# Shaping a nanobody around a target methionine

A methionine sits on a helix of our target, a nuclear transport factor 2 family protein from Propionibacteriales, offering a flexible, greasy side chain among acidic neighbours. Here we follow a nanobody at that site as a script introduces mutations, always into the running best. Every structure and binding outcome is a computed prediction, with no experiment behind it.

Target sequence: MEAAVNKQAAINGYAAFSAMDPEAAMKDISDSILWVVGGNNLLTGEYVGKQAVGDLWMKIVEKGFKTTPREFIAEGDKVVVLCDTELDGELGQTADVLSYDAEGKLVRFDTFGDEAVLDRVFPI

Starting nanobody: QVQLQESGGGLVQPGGSLRLSCAASGTPVKNALLGWYRQAPGKERELVASIFRSGFTYYAESVEGRFTISRDNVKNTLYLQMNSLKPEDTAMYYCRDIMERSWGQGTQVTVSS

Modelled complex:
Amino acid sequence: MEAAVNKQAAINGYAAFSAMDPEAAMKDISDSILWVVGGNNLLTGEYVGKQAVGDLWMKIVEKGFKTTPREFIAEGDKVVVLCDTELDGELGQTADVLSYDAEGKLVRFDTFGDEAVLDRVFPI
Amino acid sequence: QVQLQESGGGLVQPGGSLRLSCAASGTPVKNALLGWYRQAPGKERELVASIFRSGFTYYAESVEGRFTISRDNVKNTLYLQMNSLKPEDTAMYYCRDIMERSWGQGTQVTVSS
């Protein structure tokens, strides 16, 4: 959808996640969402669909995950979100890349910058 | 300090029902992210269901449609209604305050013919 609409959807999603409101956090997420976790850890892989993403979210919340977006940068069908993070007491930073469809639904989520923290918190 | 005490486990036949309770103290259940976990013999603990401050509920796929998590803010108690029980539901069941990382002692559920 339009970049400004996608940006607002991303802002709303991060606010809802921080408020621990999963229904609102998933409002603009597609049923066919692809959520990608990098690194070499127990969570590494692809999560397809809202159930799998919900499973992933619960695992990171169990370890005290928090994310604070500092900036939202929207262009075309993508929003990049620069975040300060905490996971199991370890501080970090990420660049999250959100891809939206023509209906304004999130269809792909990629995170960069969190691999070392994820590898330490979820060791194989 | 959060304290959690589970009850309501027991032996039940396949297809039967049980209602688990978790009495909480040290935190209002309405303000917490609470969950039920289970651990089958030789397995890792796994999340079964959770309830958010907003009242939104989340279920593991294996129990969706059969189990219902709820809370009573007056009694400060978390519940798990388990229907259509199967032998694979046999496990020790724990309640947890997920953000405080607090666990109860557990209650055994055994589903056996």

Numbering runs sequentially along each chain, without an antibody scheme. The methionine is target M58, and binder L47, F52 and Y58 gather around it. In the binder's CDR2 loop, F52 also meets target M20 and P22, F56 lies against P22 and E23, and Y58 hydrogen-bonds to D55. Binder framework residue Y37 hydrogen-bonds to target E62, while R96 and R101 in CDR3 form salt bridges with target E62 and D88, respectively.

## F52Y, S54A and I98R

Predicted affinity with F52Y, S54A and I98R declines from the running best. Originally, binder F52 nestles among target M20, P22 and M58, S54 grazes D21, and I98 rests against E62. Tyrosine may push a hydroxyl into a greasy patch, or arginine may crowd binder R96. The variant has no reliable pose to test either idea, and the starting design stays.

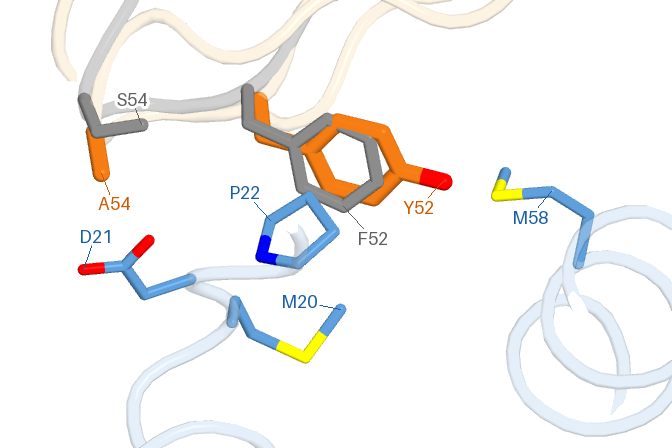
F52Y and S54A overlaid on the earlier pose, with old side chains gray, new ones orange, and target M20, D21, P22 and M58 blue. Each close-up shows one of several predicted models, with close polar atoms joined by dashes; the discussion ignores those that don't recur across predictions.

## S50D and R101L

The S50D, R101L variant is predicted to engage the target less strongly than the running best. Binder S50 sits at the edge of target M58, an awkward place for a charge, and leucine cannot reproduce the salt bridge from binder R101 to target D88. Both mutations make the binder more negative against an acidic site, a plausible cost, though the new pose is uncertain.

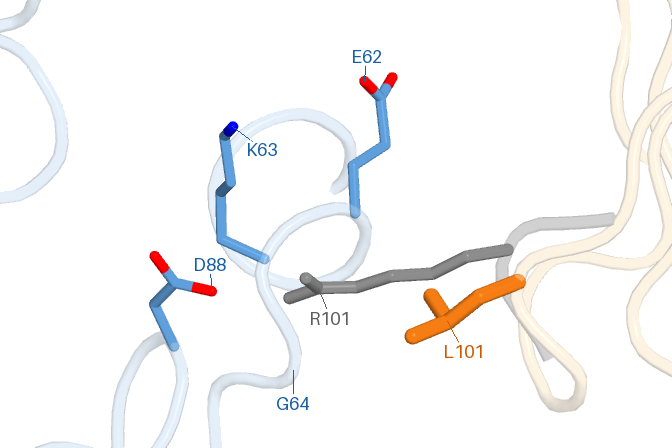
R101L overlaid on the earlier pose, near target E62, K63, G64 and D88.

## S50E and F52L

With S50E and F52L, modelled target binding is diminished. Glutamate brings a charge toward target M58, while leucine removes the flat ring spanning target M20, P22 and M58. Either could weaken this hydrophobic patch, but the mutations come together and the variant cannot be placed with confidence.

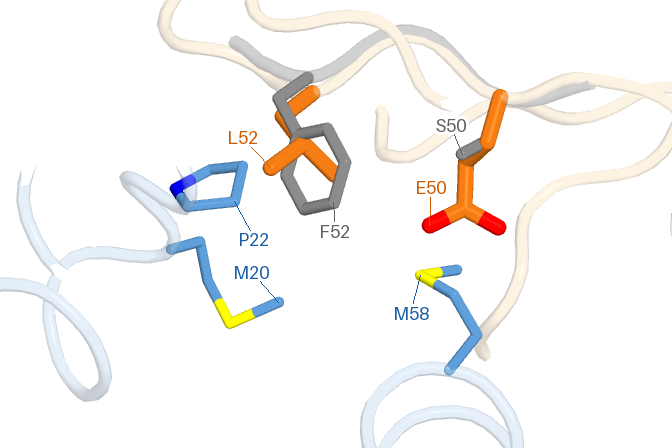
F52L and S50E on the earlier pose, beside target M20, P22 and M58.

## S50L and F56Y

Introducing S50L and F56Y decreases the binder's predicted affinity. Leucine might seem a good partner for target M58, which binder S50 only brushes, but there may be little room among the surrounding side chains. Tyrosine adds a hydroxyl to the ring lying on target P22 and E23. Without a dependable pose, the cause remains open.

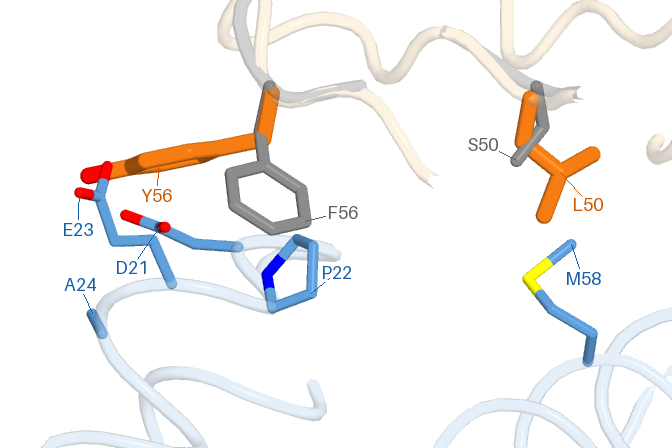
F56Y and S50L on the earlier pose, with target P22, E23 and M58.

## L33P and S54F

For L33P and S54F, computed affinity falls below the running best. Binder L33, in CDR1, lightly touches target M20 and V61, and S54 skims D21. Proline could distort the backbone, and phenylalanine offers an aspartate no conventional hydrogen bond. Both are inferences, since the variant's placement is unresolved.

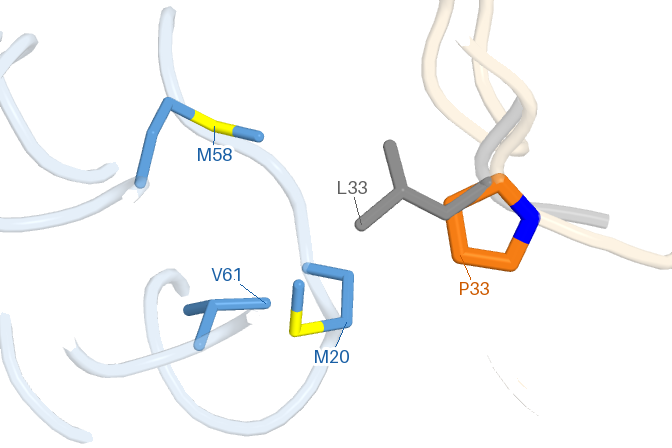
L33P overlaid on the earlier pose, near target M20, M58 and V61.

## S54R, Y58L and R96Q

The S54R, Y58L, R96Q variant is expected to bind less strongly than the running best. Leucine lacks the hydroxyl that binder Y58 offers target D55, and glutamine lacks the charge that pairs binder R96 with target E62. Any attraction between the new R54 and target D21 apparently fails to compensate, although the new contacts are uncertain.

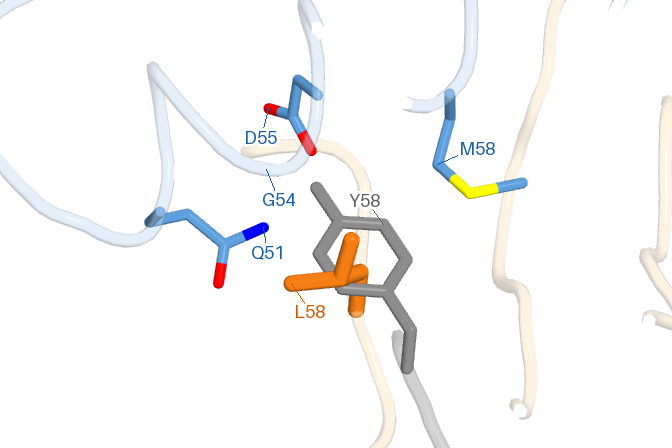
Y58L with target Q51, G54, D55 and M58.

## L34M and S54T

With L34M and S54T, predicted target binding is enhanced. Where binder S54 only grazes target D21, T54 settles against it. Threonine keeps the hydroxyl and adds a methyl group, which may fill a small gap. Binder position 34 makes no lasting target contact before or after, but an indirect contribution cannot be excluded. Both mutations are carried forward.

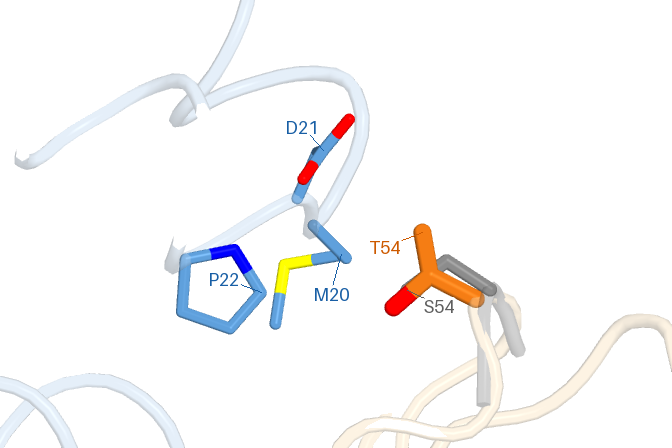
S54T beside target M20, D21 and P22.

## S50D and Y58E

Introducing S50D and Y58E sharply decreases predicted affinity. In the running best, binder Y58 hydrogen-bonds to target D55 and covers M58, with binder S50 close by. The variant removes that ring and brings two carboxylates toward a methionine and an aspartate. Lost packing and charge repulsion are likely costs, though no trustworthy pose emerges.

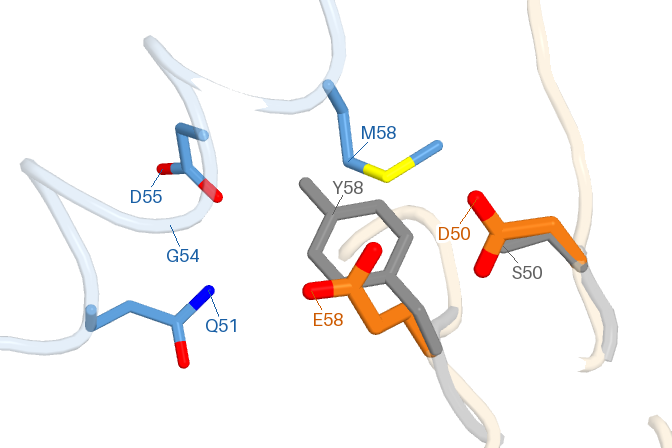
Y58E and S50D on the earlier pose, facing target Q51, G54, D55 and M58.

## L33V, Y58K and M99I

Computed affinity with L33V, Y58K and M99I drops far below the running best. Lysine could in principle pair with target D55, but it cannot supply the broad face that binder Y58 lays on target M58. The other mutations put branching next to the backbone at positions that skim target M20 and V61. The pose is uncertain, and the three effects cannot be separated.

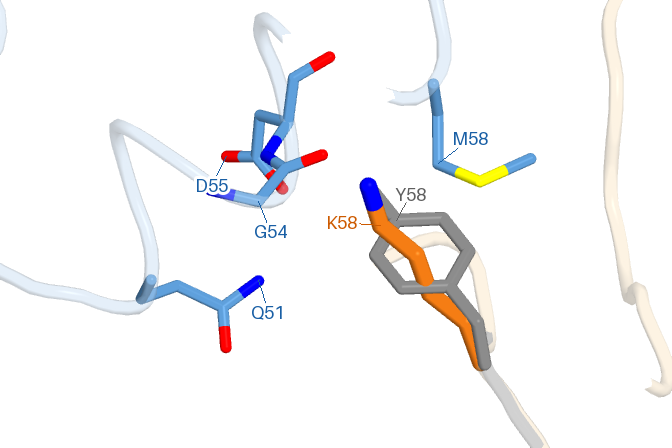
Y58K overlaid on the earlier pose, near target Q51, G54, D55 and M58.

## F52H, R53N and F56Y

The F52H, R53N, F56Y variant is predicted to engage the target far less strongly than the running best. Both binder phenylalanines around target P22 become more polar, and asparagine may be too short to keep the hydrogen bond from binder R53 to the backbone of target A19. A poorer hydrophobic fit is a reasonable guess, with no reliable pose to confirm it.

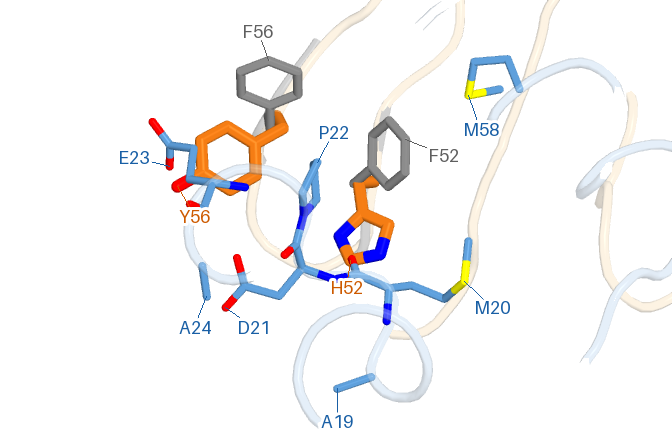
F52H and F56Y on the earlier pose, with target M20, P22, E23 and M58.

## S50P, F52M and F56P

With S50P, F52M and F56P, modelled binding is greatly diminished. The binder loses the two rings that together cover target M20, P22, E23 and M58. Methionine is hydrophobic but floppier than phenylalanine, and two prolines may bend CDR2 out of shape. Where this variant would sit is unclear.

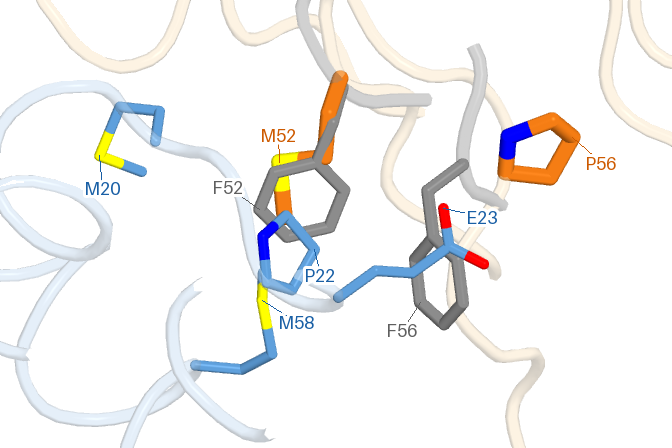
F52M and F56P on the earlier pose, beside target M20, P22, E23 and M58.

## F56W, Y58F and R96H

Introducing F56W, Y58F and R96H leaves predicted affinity about unchanged. Binder W56 keeps target P22 but lets go of E23. Binder F58 gives up the hydrogen bond to target D55 yet lies against Q51, G54, D55 and M58, and binder L33 now presses on M58 too. H96 loses the hydrogen bond that binder R96 makes to the backbone of target E62.

Extra packing may offset the lost polar contacts, suggesting that the ring at binder position 58 matters more than its hydroxyl. These mutations are not kept.

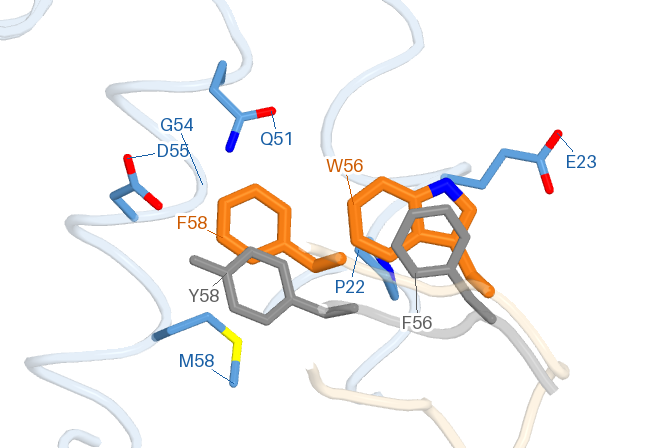
Y58F and F56W with target P22, E23, Q51, G54, D55 and M58.

## M99Q

Predicted affinity with M99Q improves on the running best. Binder M99 brushes target M20, V61, F65 and K66, whereas Q99 brushes only M20 and V61. Nearby, binder R96 regains its salt bridge with target E62. Glutamine may suit a partly exposed position better, or help CDR3 present that arginine. Whatever the mechanism, this single mutation earns the credit and is carried forward.

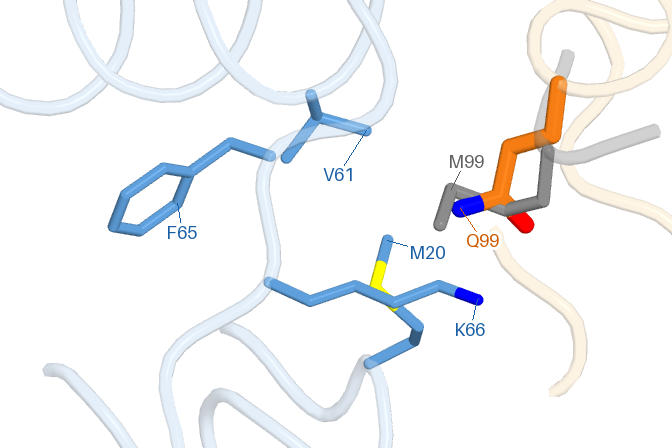
M99Q near target M20, V61, F65 and K66.

## N31R, R53P and R101Q

The N31R, R53P, R101Q variant is predicted to engage the target more strongly than the running best. Binder R53 only skims target A19 and M20 at this stage, while P53 sets its nonpolar ring against M20. Binder Q99 also closes on M20, and R31, unlike N31, just reaches it. Binder L47 gains contact with target E62, and R96 hydrogen-bonds to that residue's backbone.

There are costs. Binder Q101 gives up the salt bridge to target D88 and merely grazes E62 and G64. Binder Y58 loses its contact with target G54 and its hydrogen bonds to Q51 and the D55 backbone. Better enclosure of M20 may outweigh these losses, though no single mutation can claim the gain. All three are kept.

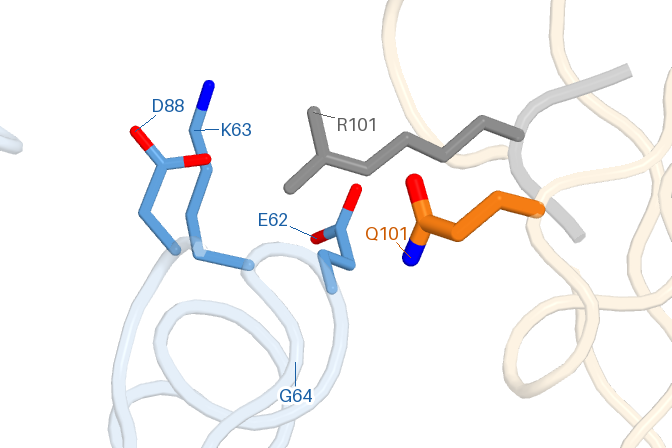
R101Q with target E62, K63, G64 and D88.

## T57L

With T57L, modelled target binding is essentially preserved. Although it lies between binder F56 and Y58, neither threonine nor leucine holds a contact with the target, probably because the side chain points away. The running best keeps T57.

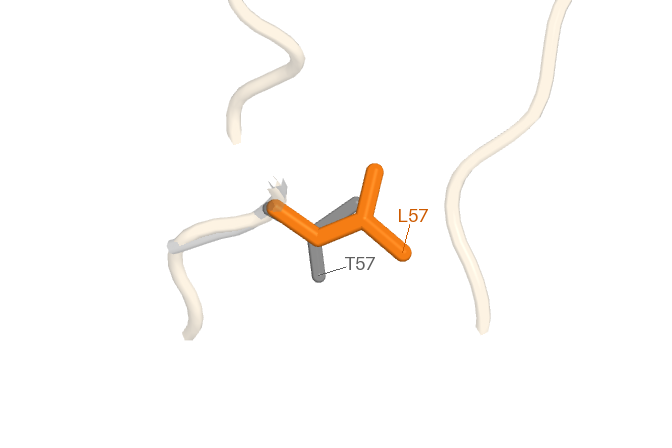
T57L, with no target residue close enough to draw.

## K30R, A32T and T57L

Introducing K30R, A32T and T57L increases predicted affinity. None of these binder positions touches the target consistently before or after, so the contacts do not explain the gain. Because T57L alone is about neutral, the CDR1 mutations probably contribute, by themselves or in combination with it. All three are carried forward.

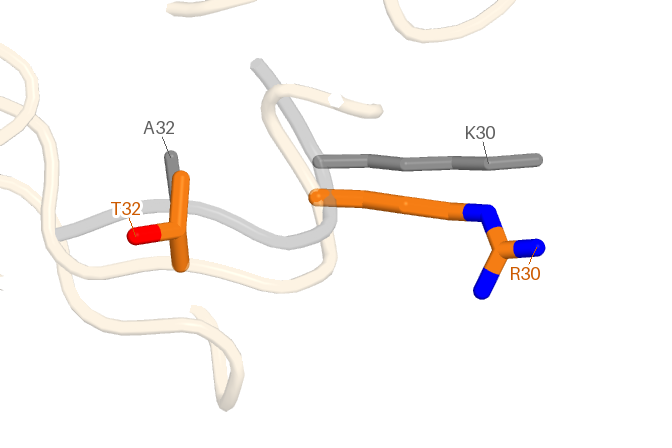
K30R and A32T, with no target residue close enough to draw.

## What this target wants

The overall best design carries K30R, N31R, A32T, L34M, R53P, S54T, T57L, M99Q and R101Q. It has a confidently modelled interface and is predicted to bind far better than the starting nanobody.

Final sequence: QVQLQESGGGLVQPGGSLRLSCAASGTPVRRTLMGWYRQAPGKERELVASIFPTGFLYYAESVEGRFTISRDNVKNTLYLQMNSLKPEDTAMYYCRDIQEQSWGQGTQVTVSS

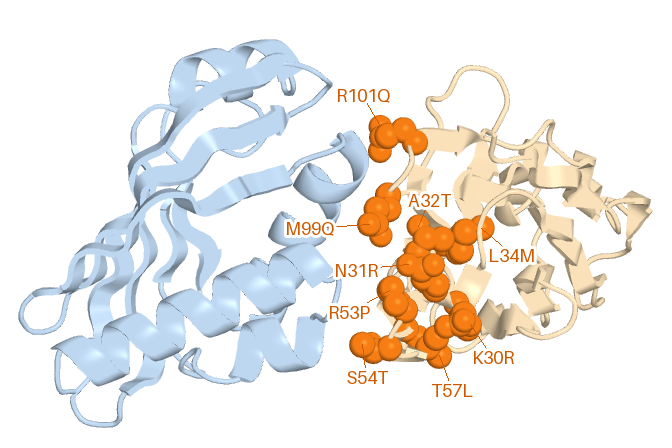
The whole final complex, with the target pale blue, the binder pale orange and side chains that differ from the start as orange spheres.

The predictions favor an aromatic CDR2 over target M20, P22 and M58. Binder F52 spans those residues, F56 covers P22 and E23, and Y58 lies on M58 while hydrogen-bonding to D55. Tryptophan at 56 and phenylalanine at 58 are tolerated in the one combination tried.

Around that core, they favor compact binder residues, with P53 against target M20 and T54 against D21, plus a neutral, polar Q99 beside M20. Binder Y37 and R96 donate hydrogen bonds to target E62, while hydrophobic L47 and I98 rest on E62 and V61, respectively. The salt bridge to target D88 appears dispensable.

The predictions disfavor variants that replace binder S50, F52 or L33, put tyrosine at 56, or remove the ring at 58, although each of those changes is seen only alongside others. The safest reading is to keep position 50 small, preserve the aromatic core, and avoid adding negative charge near target D55 and M58.